Nanobody substitutions against a Chloroflexota RNA-binding protein

The binder covers a mostly helical surface of an RNA-binding protein from unclassified Chloroflexota, where exposed hydrophobic side chains lie among charged and polar ones. The target sequence may be a single domain of that protein, and the binder is a 113-residue nanobody (VHH).

Target: MRPLAEVLRGTLEALGITRDVARAGAVQAWPSVARACIGAEDAARTRALRVDGDTLIVAVPSPVLAQELRLRSEDLRAELFRLAPESSVRAVRFVPR

Starting binder: DVQLQASGGGSVQAGGSLRLSCVASQNISSFKLMGWYRQVPGSQRERVALISKVGTDYAGSVEGRFTISRDNAKNSIYLQMNNLKPEDSAVYYCRAWRRGEYWGQGTQVTVSS

The predicted pose of the binder on its target:
């Protein structure tokens, strides 16, 4: 029988891996989320970088396009939840790079 | 309620120019973002150009040929369309955001070969 500490560490590592996989899922879903909300050409001008806390960080070099995306935040969050529901992402933040 | 009136559409041969106008019923300096979209029957509306106080942004298919501009005194934005191609034929709509989004009536642009 394994020591309790080893079992707890294994469980905690598995939970961390599951969260990391779910967060990667949000990053992977972003191109589809963006295409659904702003179309393929504009979506290609964005790139999901990572998840920080509950926020997906997306690079958008165009300041005006970033402004449009901020105005569409509700649609983006809804589509992200639909495509990556396990990610626990609740917000999207846009950065220049 | 904000009303947007788009005008300036028409028919032109390829290589020609047109200028679209969109007049707002309220002071456009209060809008966060304005722009032009276009739609070909059977397709979704696509973004053509955006303008705000921080700059402009264009669809790749029109960059270098179209220019969006703003005149706060006339409560208007414009789309100068040069070197028009048959692929530019569409109904053009102006759009504005303040606390919500508003759409203008469409104006038809037809470019013949």
């Amino acid at each position: 029988m394994r020591p309790l500490a080893e079992v707890l560490r294994g469980t905690l590592e598995a939970l961390g891996i599951t969260r990391d996989v779910a967060r990667a899922g949000a990053v992977q879903a972003w191109p589809s989320v963006a295409r659904a909300c702003i179309g393929a050409e504009d979506a290609a001008r964005t790139r999901a970088l990572r998840v920080d806390g509950d926020t997906l960080i997306v690079a958008v070099p165009s300041p005006v396009l970033a402004q449009e995306l901020r105005l569409r935040s509700e649609d983006l969050r809804a589509e992200l939840f639909r495509l990556a529901p396990e990610s626990s992402v609740r917000a999207v933040r846009f950065v220049p790079r | 309620d904000v009303q947007l009136q788009a005008s300036g559409g028409g028919s032109v041969q390829a290589g020609g120019s047109l200028r679209l106008s969109c007049v707002a019923s309220q002071n456009i300096s209060s809008f966060k973002l304005m722009g032009w979209y276009r739609q070909v029957p059977g397709s979704q509306r696509e973004r053509v150009a955006l303008i705000s106080k921080v700059g402009t942004d264009y669809a790749g298919s029109v960059e270098g040929r179209f220019t969006i501009s703003r005149d706060n005194a006339k409560n208007s934005i414009y789309l100068q369309m040069n070197n028009l191609k048959p692929e530019d034929s569409a109904v053009y709509y102006c759009r504005a955001w303040r606390r919500g989004e508003y759409w203008g009536q469409g104006t038809q642009v037809t470019v013949s070969s």

Numbering is sequential along each chain and follows no antibody scheme. At the start, the binder's CDR2 lies over target P63 and V64, while CDR1 and CDR3 meet target L71. Polar contacts reach target E41, D42, R45, S62, Q67 and E68.

Structures and binding outcomes alike are computed, with every verdict resting on a predicted interface rather than a measurement. Each mutant is made from, and compared with, the working design, meaning the best binder so far.

1. With D57S/A59R/R95Q, predicted binding goes down sharply, and the mutant has no reliable pose. In CDR2, binder D57 forms a salt bridge with target R45, hydrogen bonds to S62 and rests on V64, while binder A59 only grazes target E41. R95 in CDR3 sits near the like-charged target R72. Serine cannot keep the salt bridge, which is a plausible cause, but the three substitutions are not separated here.

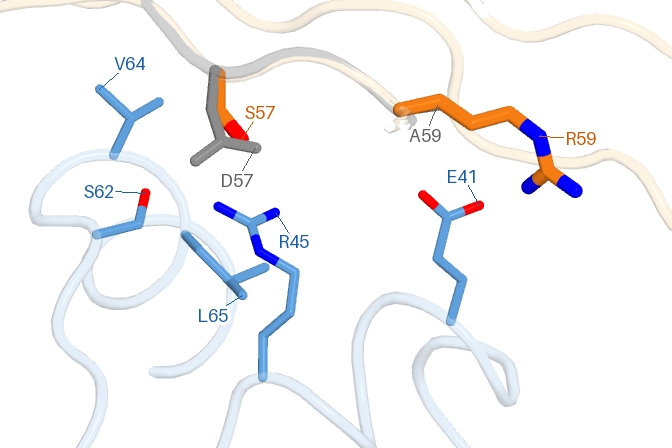
D57S and A59R overlaid on the earlier pose, with old side chains gray, new ones orange, and target E41, R45, S62, V64 and L65 blue. Only one of the repeated predictions is pictured each time, with dashes for its possible hydrogen bonds; a bond that most other predictions lack is treated as absent in the text.

2. Here T56I/Y58D/W97I greatly lowers predicted binding. Binder T56 and Y58 in CDR2 only brush target V64 and R45, respectively, whereas W97 in CDR3 lies against target L71. The mutant cannot be placed with confidence. Losing the broad tryptophan ring may cost packing, though either CDR2 substitution could also be responsible.

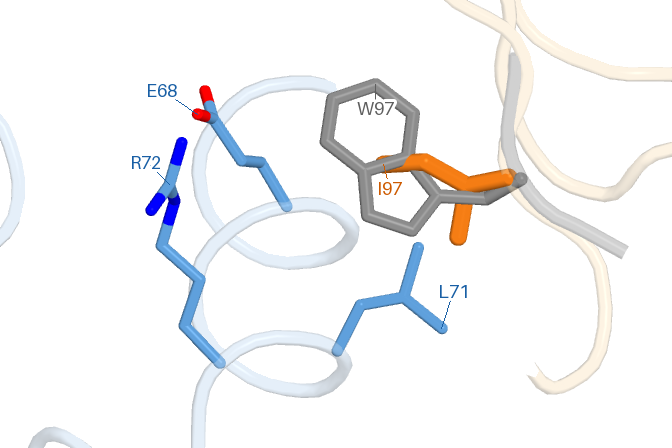
W97I overlaid on the earlier pose, with target E68, L71 and R72.

3. Introduced into this binder, G55Q/D57E is a large setback for predicted binding, leaving no dependable pose. Binder G55 in CDR2 lies at the edge of target V64. Glutamate keeps the charge of binder D57 but is longer, so it may fit poorly between target R45 and S62. The added side chain at binder position 55 could equally be the cause.

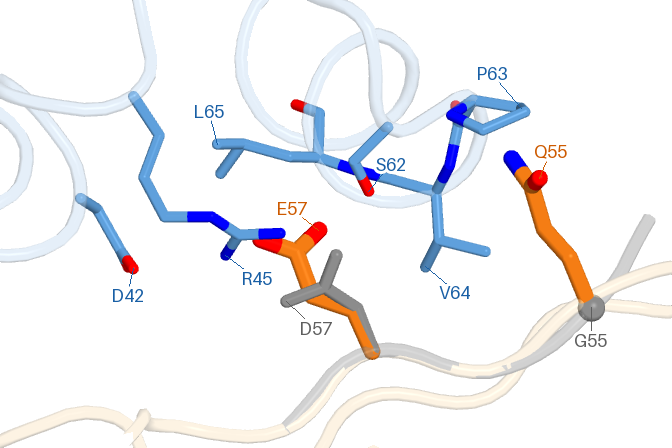
D57E and G55Q overlaid on the earlier pose, near target R45, S62, P63 and V64.

4. With G55V present, the binder's hold is expected to loosen greatly. Binder G55 makes only marginal contact with target V64, yet this substitution alone leaves the pose uncertain. Glycine allows backbone angles that branched valine disfavors, so the cost may lie in the shape of CDR2.

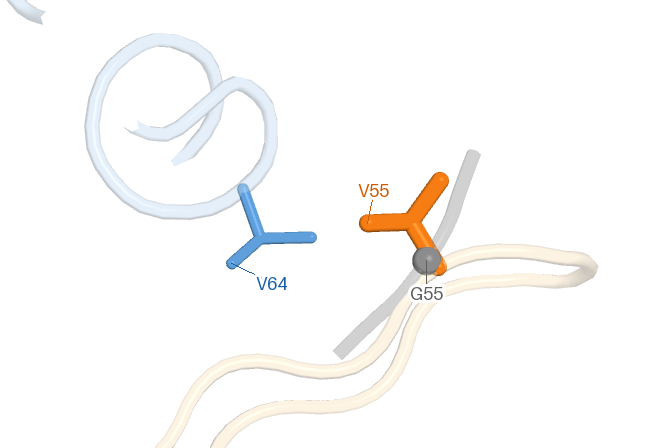
G55V beside target V64.

5. Versus the working design, the G100V mutant is predicted to be the stronger binder. Neither glycine nor valine at this CDR3 position keeps a steady contact with the target, so the contacts do not explain the gain. G100V is carried forward.

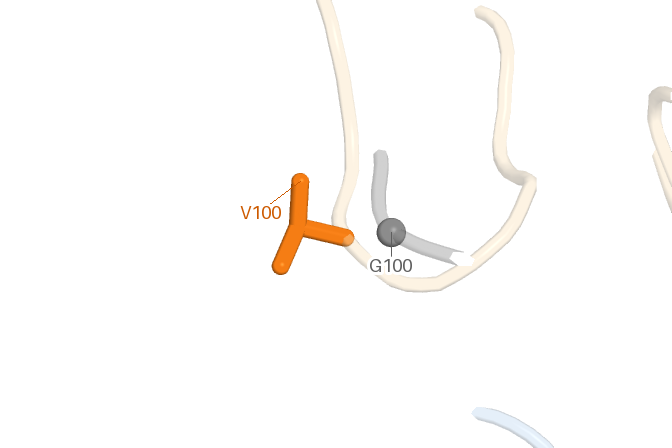
G100V, with no target residue close enough to be drawn.

6. For L33M/G55N, the computed verdict is a large loss, with no trustworthy pose. Binder L33 in CDR1 sits against target E68 and L71, and the more flexible methionine may fill that space less well. However, the mutant also replaces binder G55, already seen to be sensitive, so the loss cannot be assigned to L33M.

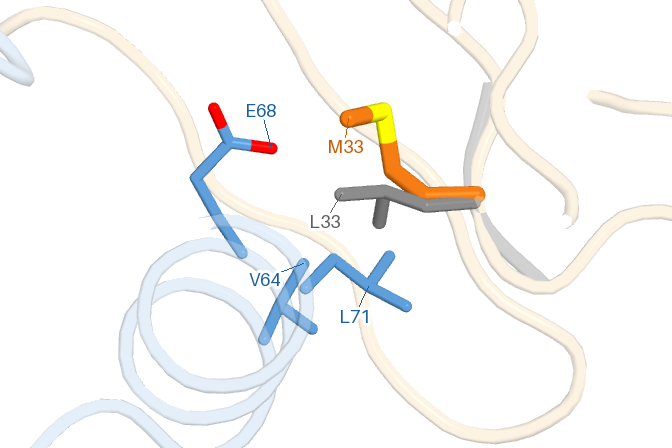
L33M overlaid on the earlier pose, with target V64, E68 and L71.

7. With K32I/G55N, modelled binding falls steeply and no clear pose emerges. In the working design, K32 in CDR1 only skims target Q67 and L71, as binder G55 does target V64. Little direct contact is at stake. G55N, shared with the previous mutant, is the natural suspect, although it is not tested alone.

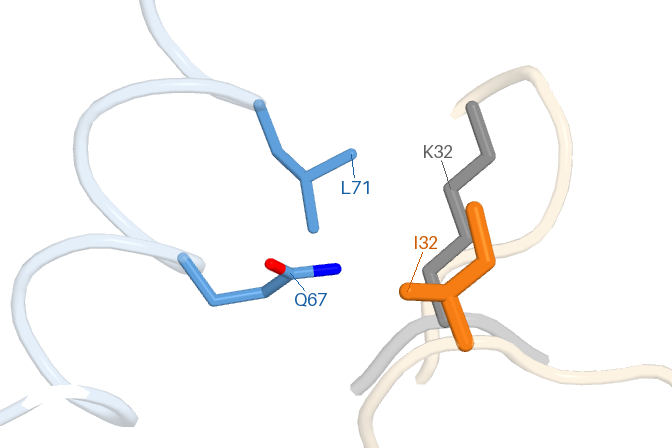
K32I beside target Q67 and L71.

8. Here T56S lowers predicted binding by a wide margin. Serine keeps the hydroxyl of this CDR2 threonine and lacks only a methyl group, yet the mutant has no reliable placement. Binder T56 hardly reaches target V64, so the contacts do not account for a loss of this size.

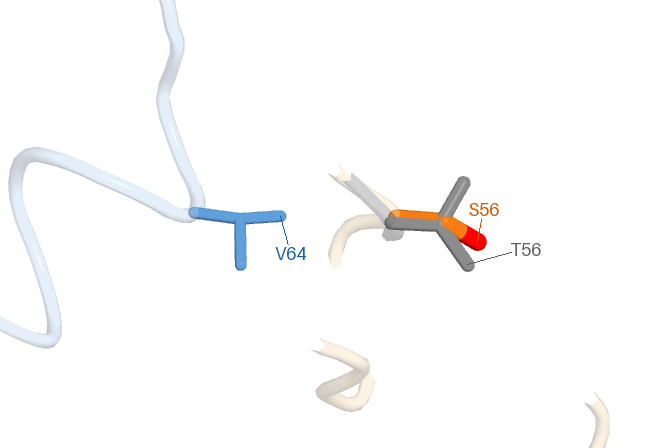
T56S beside target V64.

9. Introduced into the working design, L50F/W97D is a setback for predicted binding, and the binder adopts a different pose. L50 in CDR2 rests on target V64, whereas F50 lies against target F81 and R82. Binder W97 covers target L71, whereas D97 finds no lasting partner. A small, charged aspartate is probably a poor match for that leucine, but either substitution could drive the move.

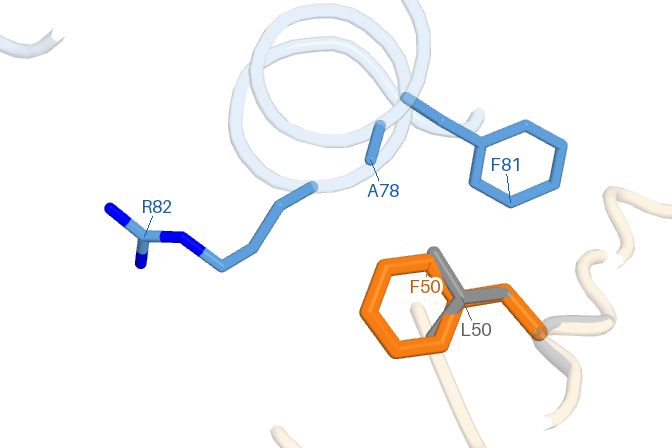
L50F with the old binder laid onto the new pose, beside target A78, F81 and R82.

10. With V54L/R99G present, the binder's hold is expected to stay about the same. In CDR2, V54 contacts target P63, and the longer L54 reaches Q67 as well. Position 99 in CDR3 has no stable target contact as either arginine or glycine. The extra reach brings no net benefit in this pair, and neither substitution is kept.

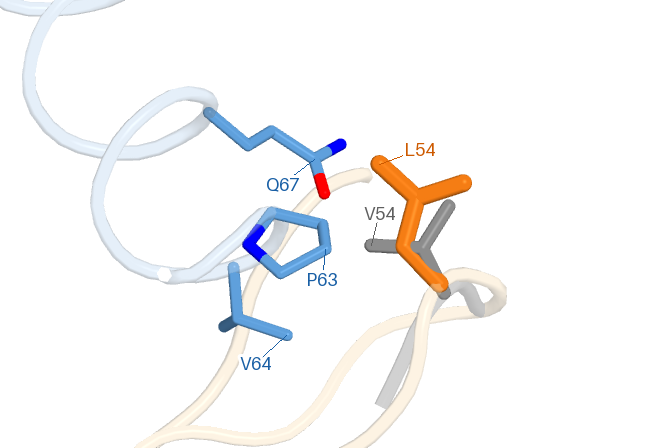
V54L beside target P63, V64 and Q67.

11. Versus the working design, V54Y/A59N is predicted to be a far weaker binder, without a dependable pose. Before the change, binder V54 leans on target P63 and binder A59 just reaches target E41. An aromatic ring may be too bulky where leucine appears tolerated, but a contribution from A59N cannot be excluded.

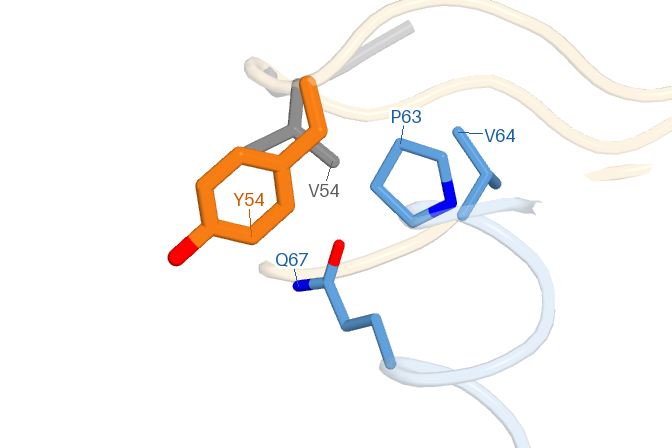
V54Y beside target P63, V64 and Q67.

12. For S52A/T56A/R98Q, the computed verdict is a gain. In CDR2, S52 hydrogen bonds to target Q67, whereas A52 packs against target V64. Binder position 56 still only grazes V64, position 98 in CDR3 has no steady contact before or after, and binder V54 loses its packing against target P63. A nonpolar side chain at position 52 may suit the nearby valine, though no substitution is isolated. Given the T56S result, it is notable that threonine proves dispensable in this combination. All three substitutions are carried forward.

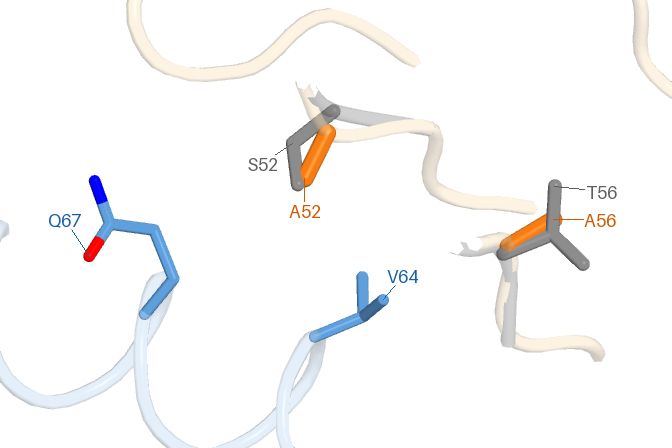
S52A and T56A beside target V64 and Q67.

13. With L50W/A52M, predicted binding goes up. Binder L50 contacts target V64 and E68, and W50 extends that coverage to D42 and L65. Binder M52 keeps the alanine's contact with target V64 and adds Q67, while the backbone of binder K32 regains a hydrogen bond to Q67 seen in the starting design. Together, the larger CDR2 side chains probably fill the space over the helix more completely. Both join the working design.

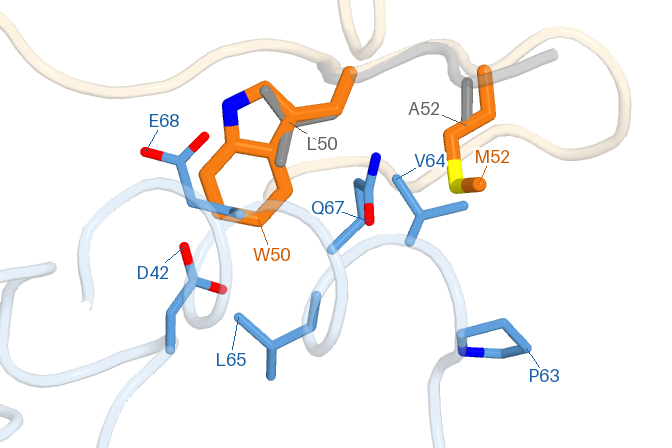
L50W and A52M among target D42, V64, L65, Q67 and E68.

14. Here G55M/W97L lowers predicted binding. Binder M55 gains packing against target P63, where glycine only brushes V64. In CDR3, W97 spans target L71 and R72, but L97 reaches only L71. Binder K32 also loses its backbone hydrogen bond to target Q67, and binder L33 its contact with L71. The pair seems to give up more around CDR1 and CDR3 than it adds in CDR2.

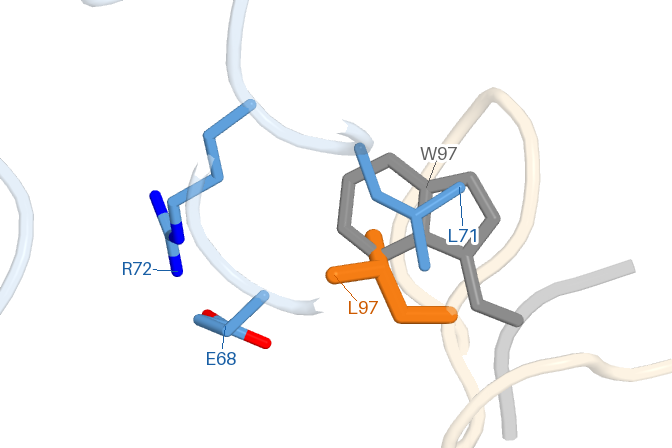
W97L beside target E68, L71 and R72.

15. Introduced together, W50Y/R95P is a severe setback for modelled binding, and the pose becomes uncertain. Binder W50 covers target D42, V64, L65 and E68, and binder R95 now forms a salt bridge with E68 despite lying near target R72. Tyrosine offers a smaller ring, while proline removes the charge and may distort the base of CDR3. Either could underlie the loss.

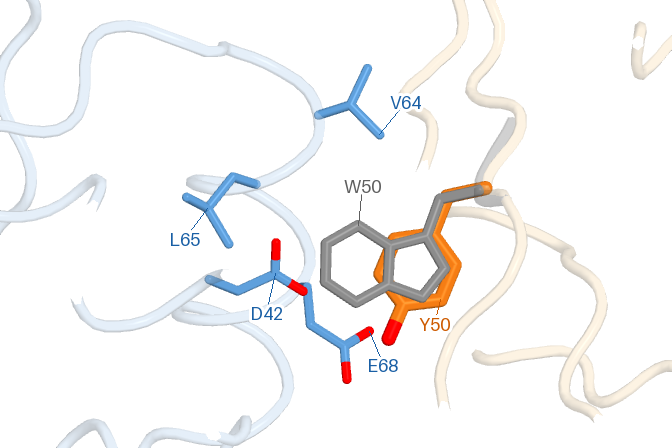
W50Y overlaid on the earlier pose, with target D42, V64, L65 and E68.

16. Once L33N is present, the binder's hold is expected to loosen drastically, and no convincing pose remains. Binder L33 nestles against target E68 and L71. Asparagine is roughly similar in shape but polar, which suggests that this CDR1 position depends on hydrophobic packing.

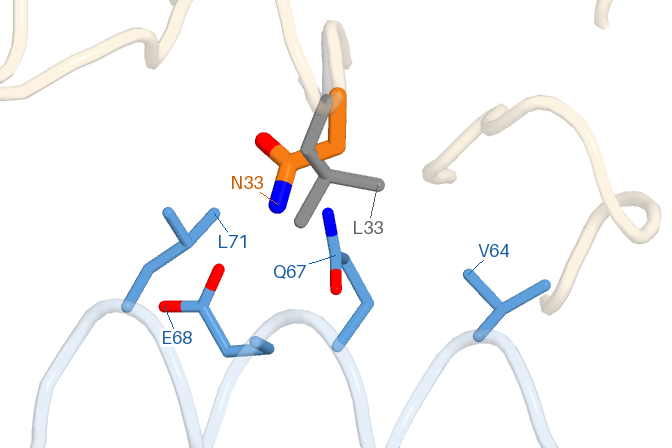
L33N overlaid on the earlier pose, with target V64, Q67, E68 and L71.

17. Versus the working design, A59R is predicted to be about an equally good binder. Binder A59 scarcely meets target E41, whereas R59 lies against it and forms a salt bridge. The cost of ordering the arginine and stripping water from both charges may offset their attraction. A59R is not kept.

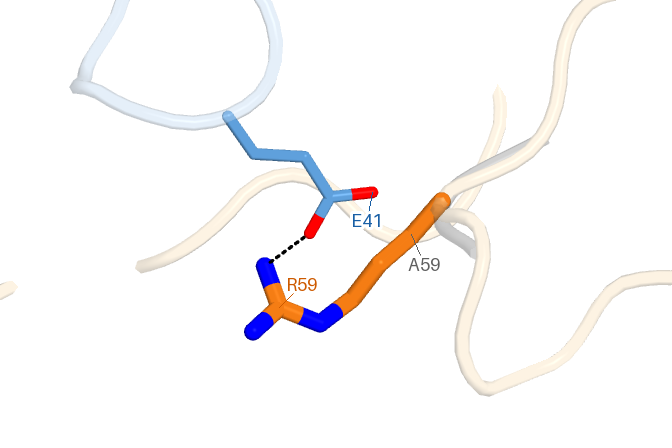
A59R beside target E41.

18. For L33K, the computed verdict is a large loss, with no reliable pose. Lysine could in principle pair with target E68, but binder L33 also rests on the nonpolar target L71. Taken with L33N, this suggests that the site accepts a polar or charged group poorly, even beside an opposite charge.

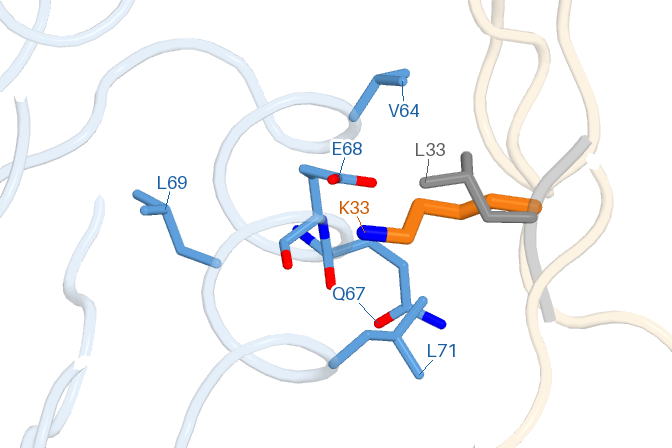
L33K overlaid on the earlier pose, near target V64, Q67, E68 and L71.

The best design overall is mutant 13, which carries L50W/S52M/T56A/R98Q/G100V relative to the start. It is predicted to bind far better than the starting nanobody, and its interface is modelled with confidence.

Final binder: DVQLQASGGGSVQAGGSLRLSCVASQNISSFKLMGWYRQVPGSQRERVAWIMKVGADYAGSVEGRFTISRDNAKNSIYLQMNNLKPEDSAVYYCRAWQRVEYWGQGTQVTVSS

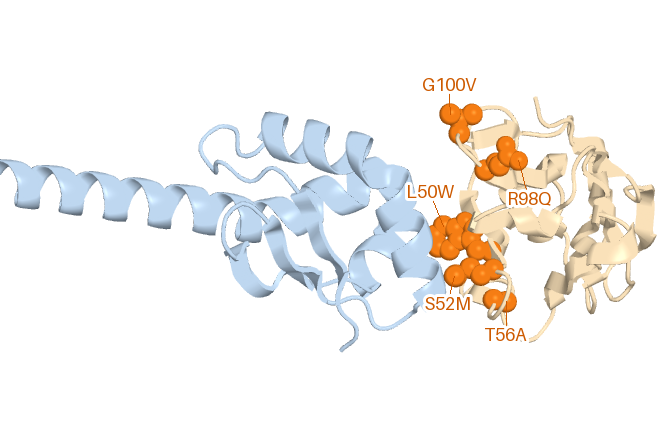
The whole final complex, with the target pale blue, the binder pale orange and the side chains that differ from the start as orange spheres.

Against this target, the predictions favor broad hydrophobic coverage of the helix bearing V64 and L71. On the binder, that means a large aromatic at position 50 and a long nonpolar side chain at 52, supported as the pair W50 and M52. It also means leucine at 33, against target E68 and L71. Tryptophan at 97, across target L71 and R72, appears preferred, although its replacements all come with other substitutions.

The favored design surrounds this packing with complementary charges. Binder R47 pairs with target D42, binder D57 with target R45, binder R95 with target E68, and binder E101 with target R72. D57 also hydrogen bonds to target S62, and the backbones of binder K32 and G60 bond to target Q67 and E41, respectively. None of these contacts is tested in isolation, and an extra salt bridge from binder position 59 brings no clear predicted benefit.

The predictions argue against polar or charged side chains at binder position 33 and, less directly, against replacing D57 or R95. They favor keeping glycine at 55, since every mutant that replaces it fares worse, and valine over glycine at 100. Positions with little target contact therefore still need care, as even the conservative T56S carries a large predicted cost.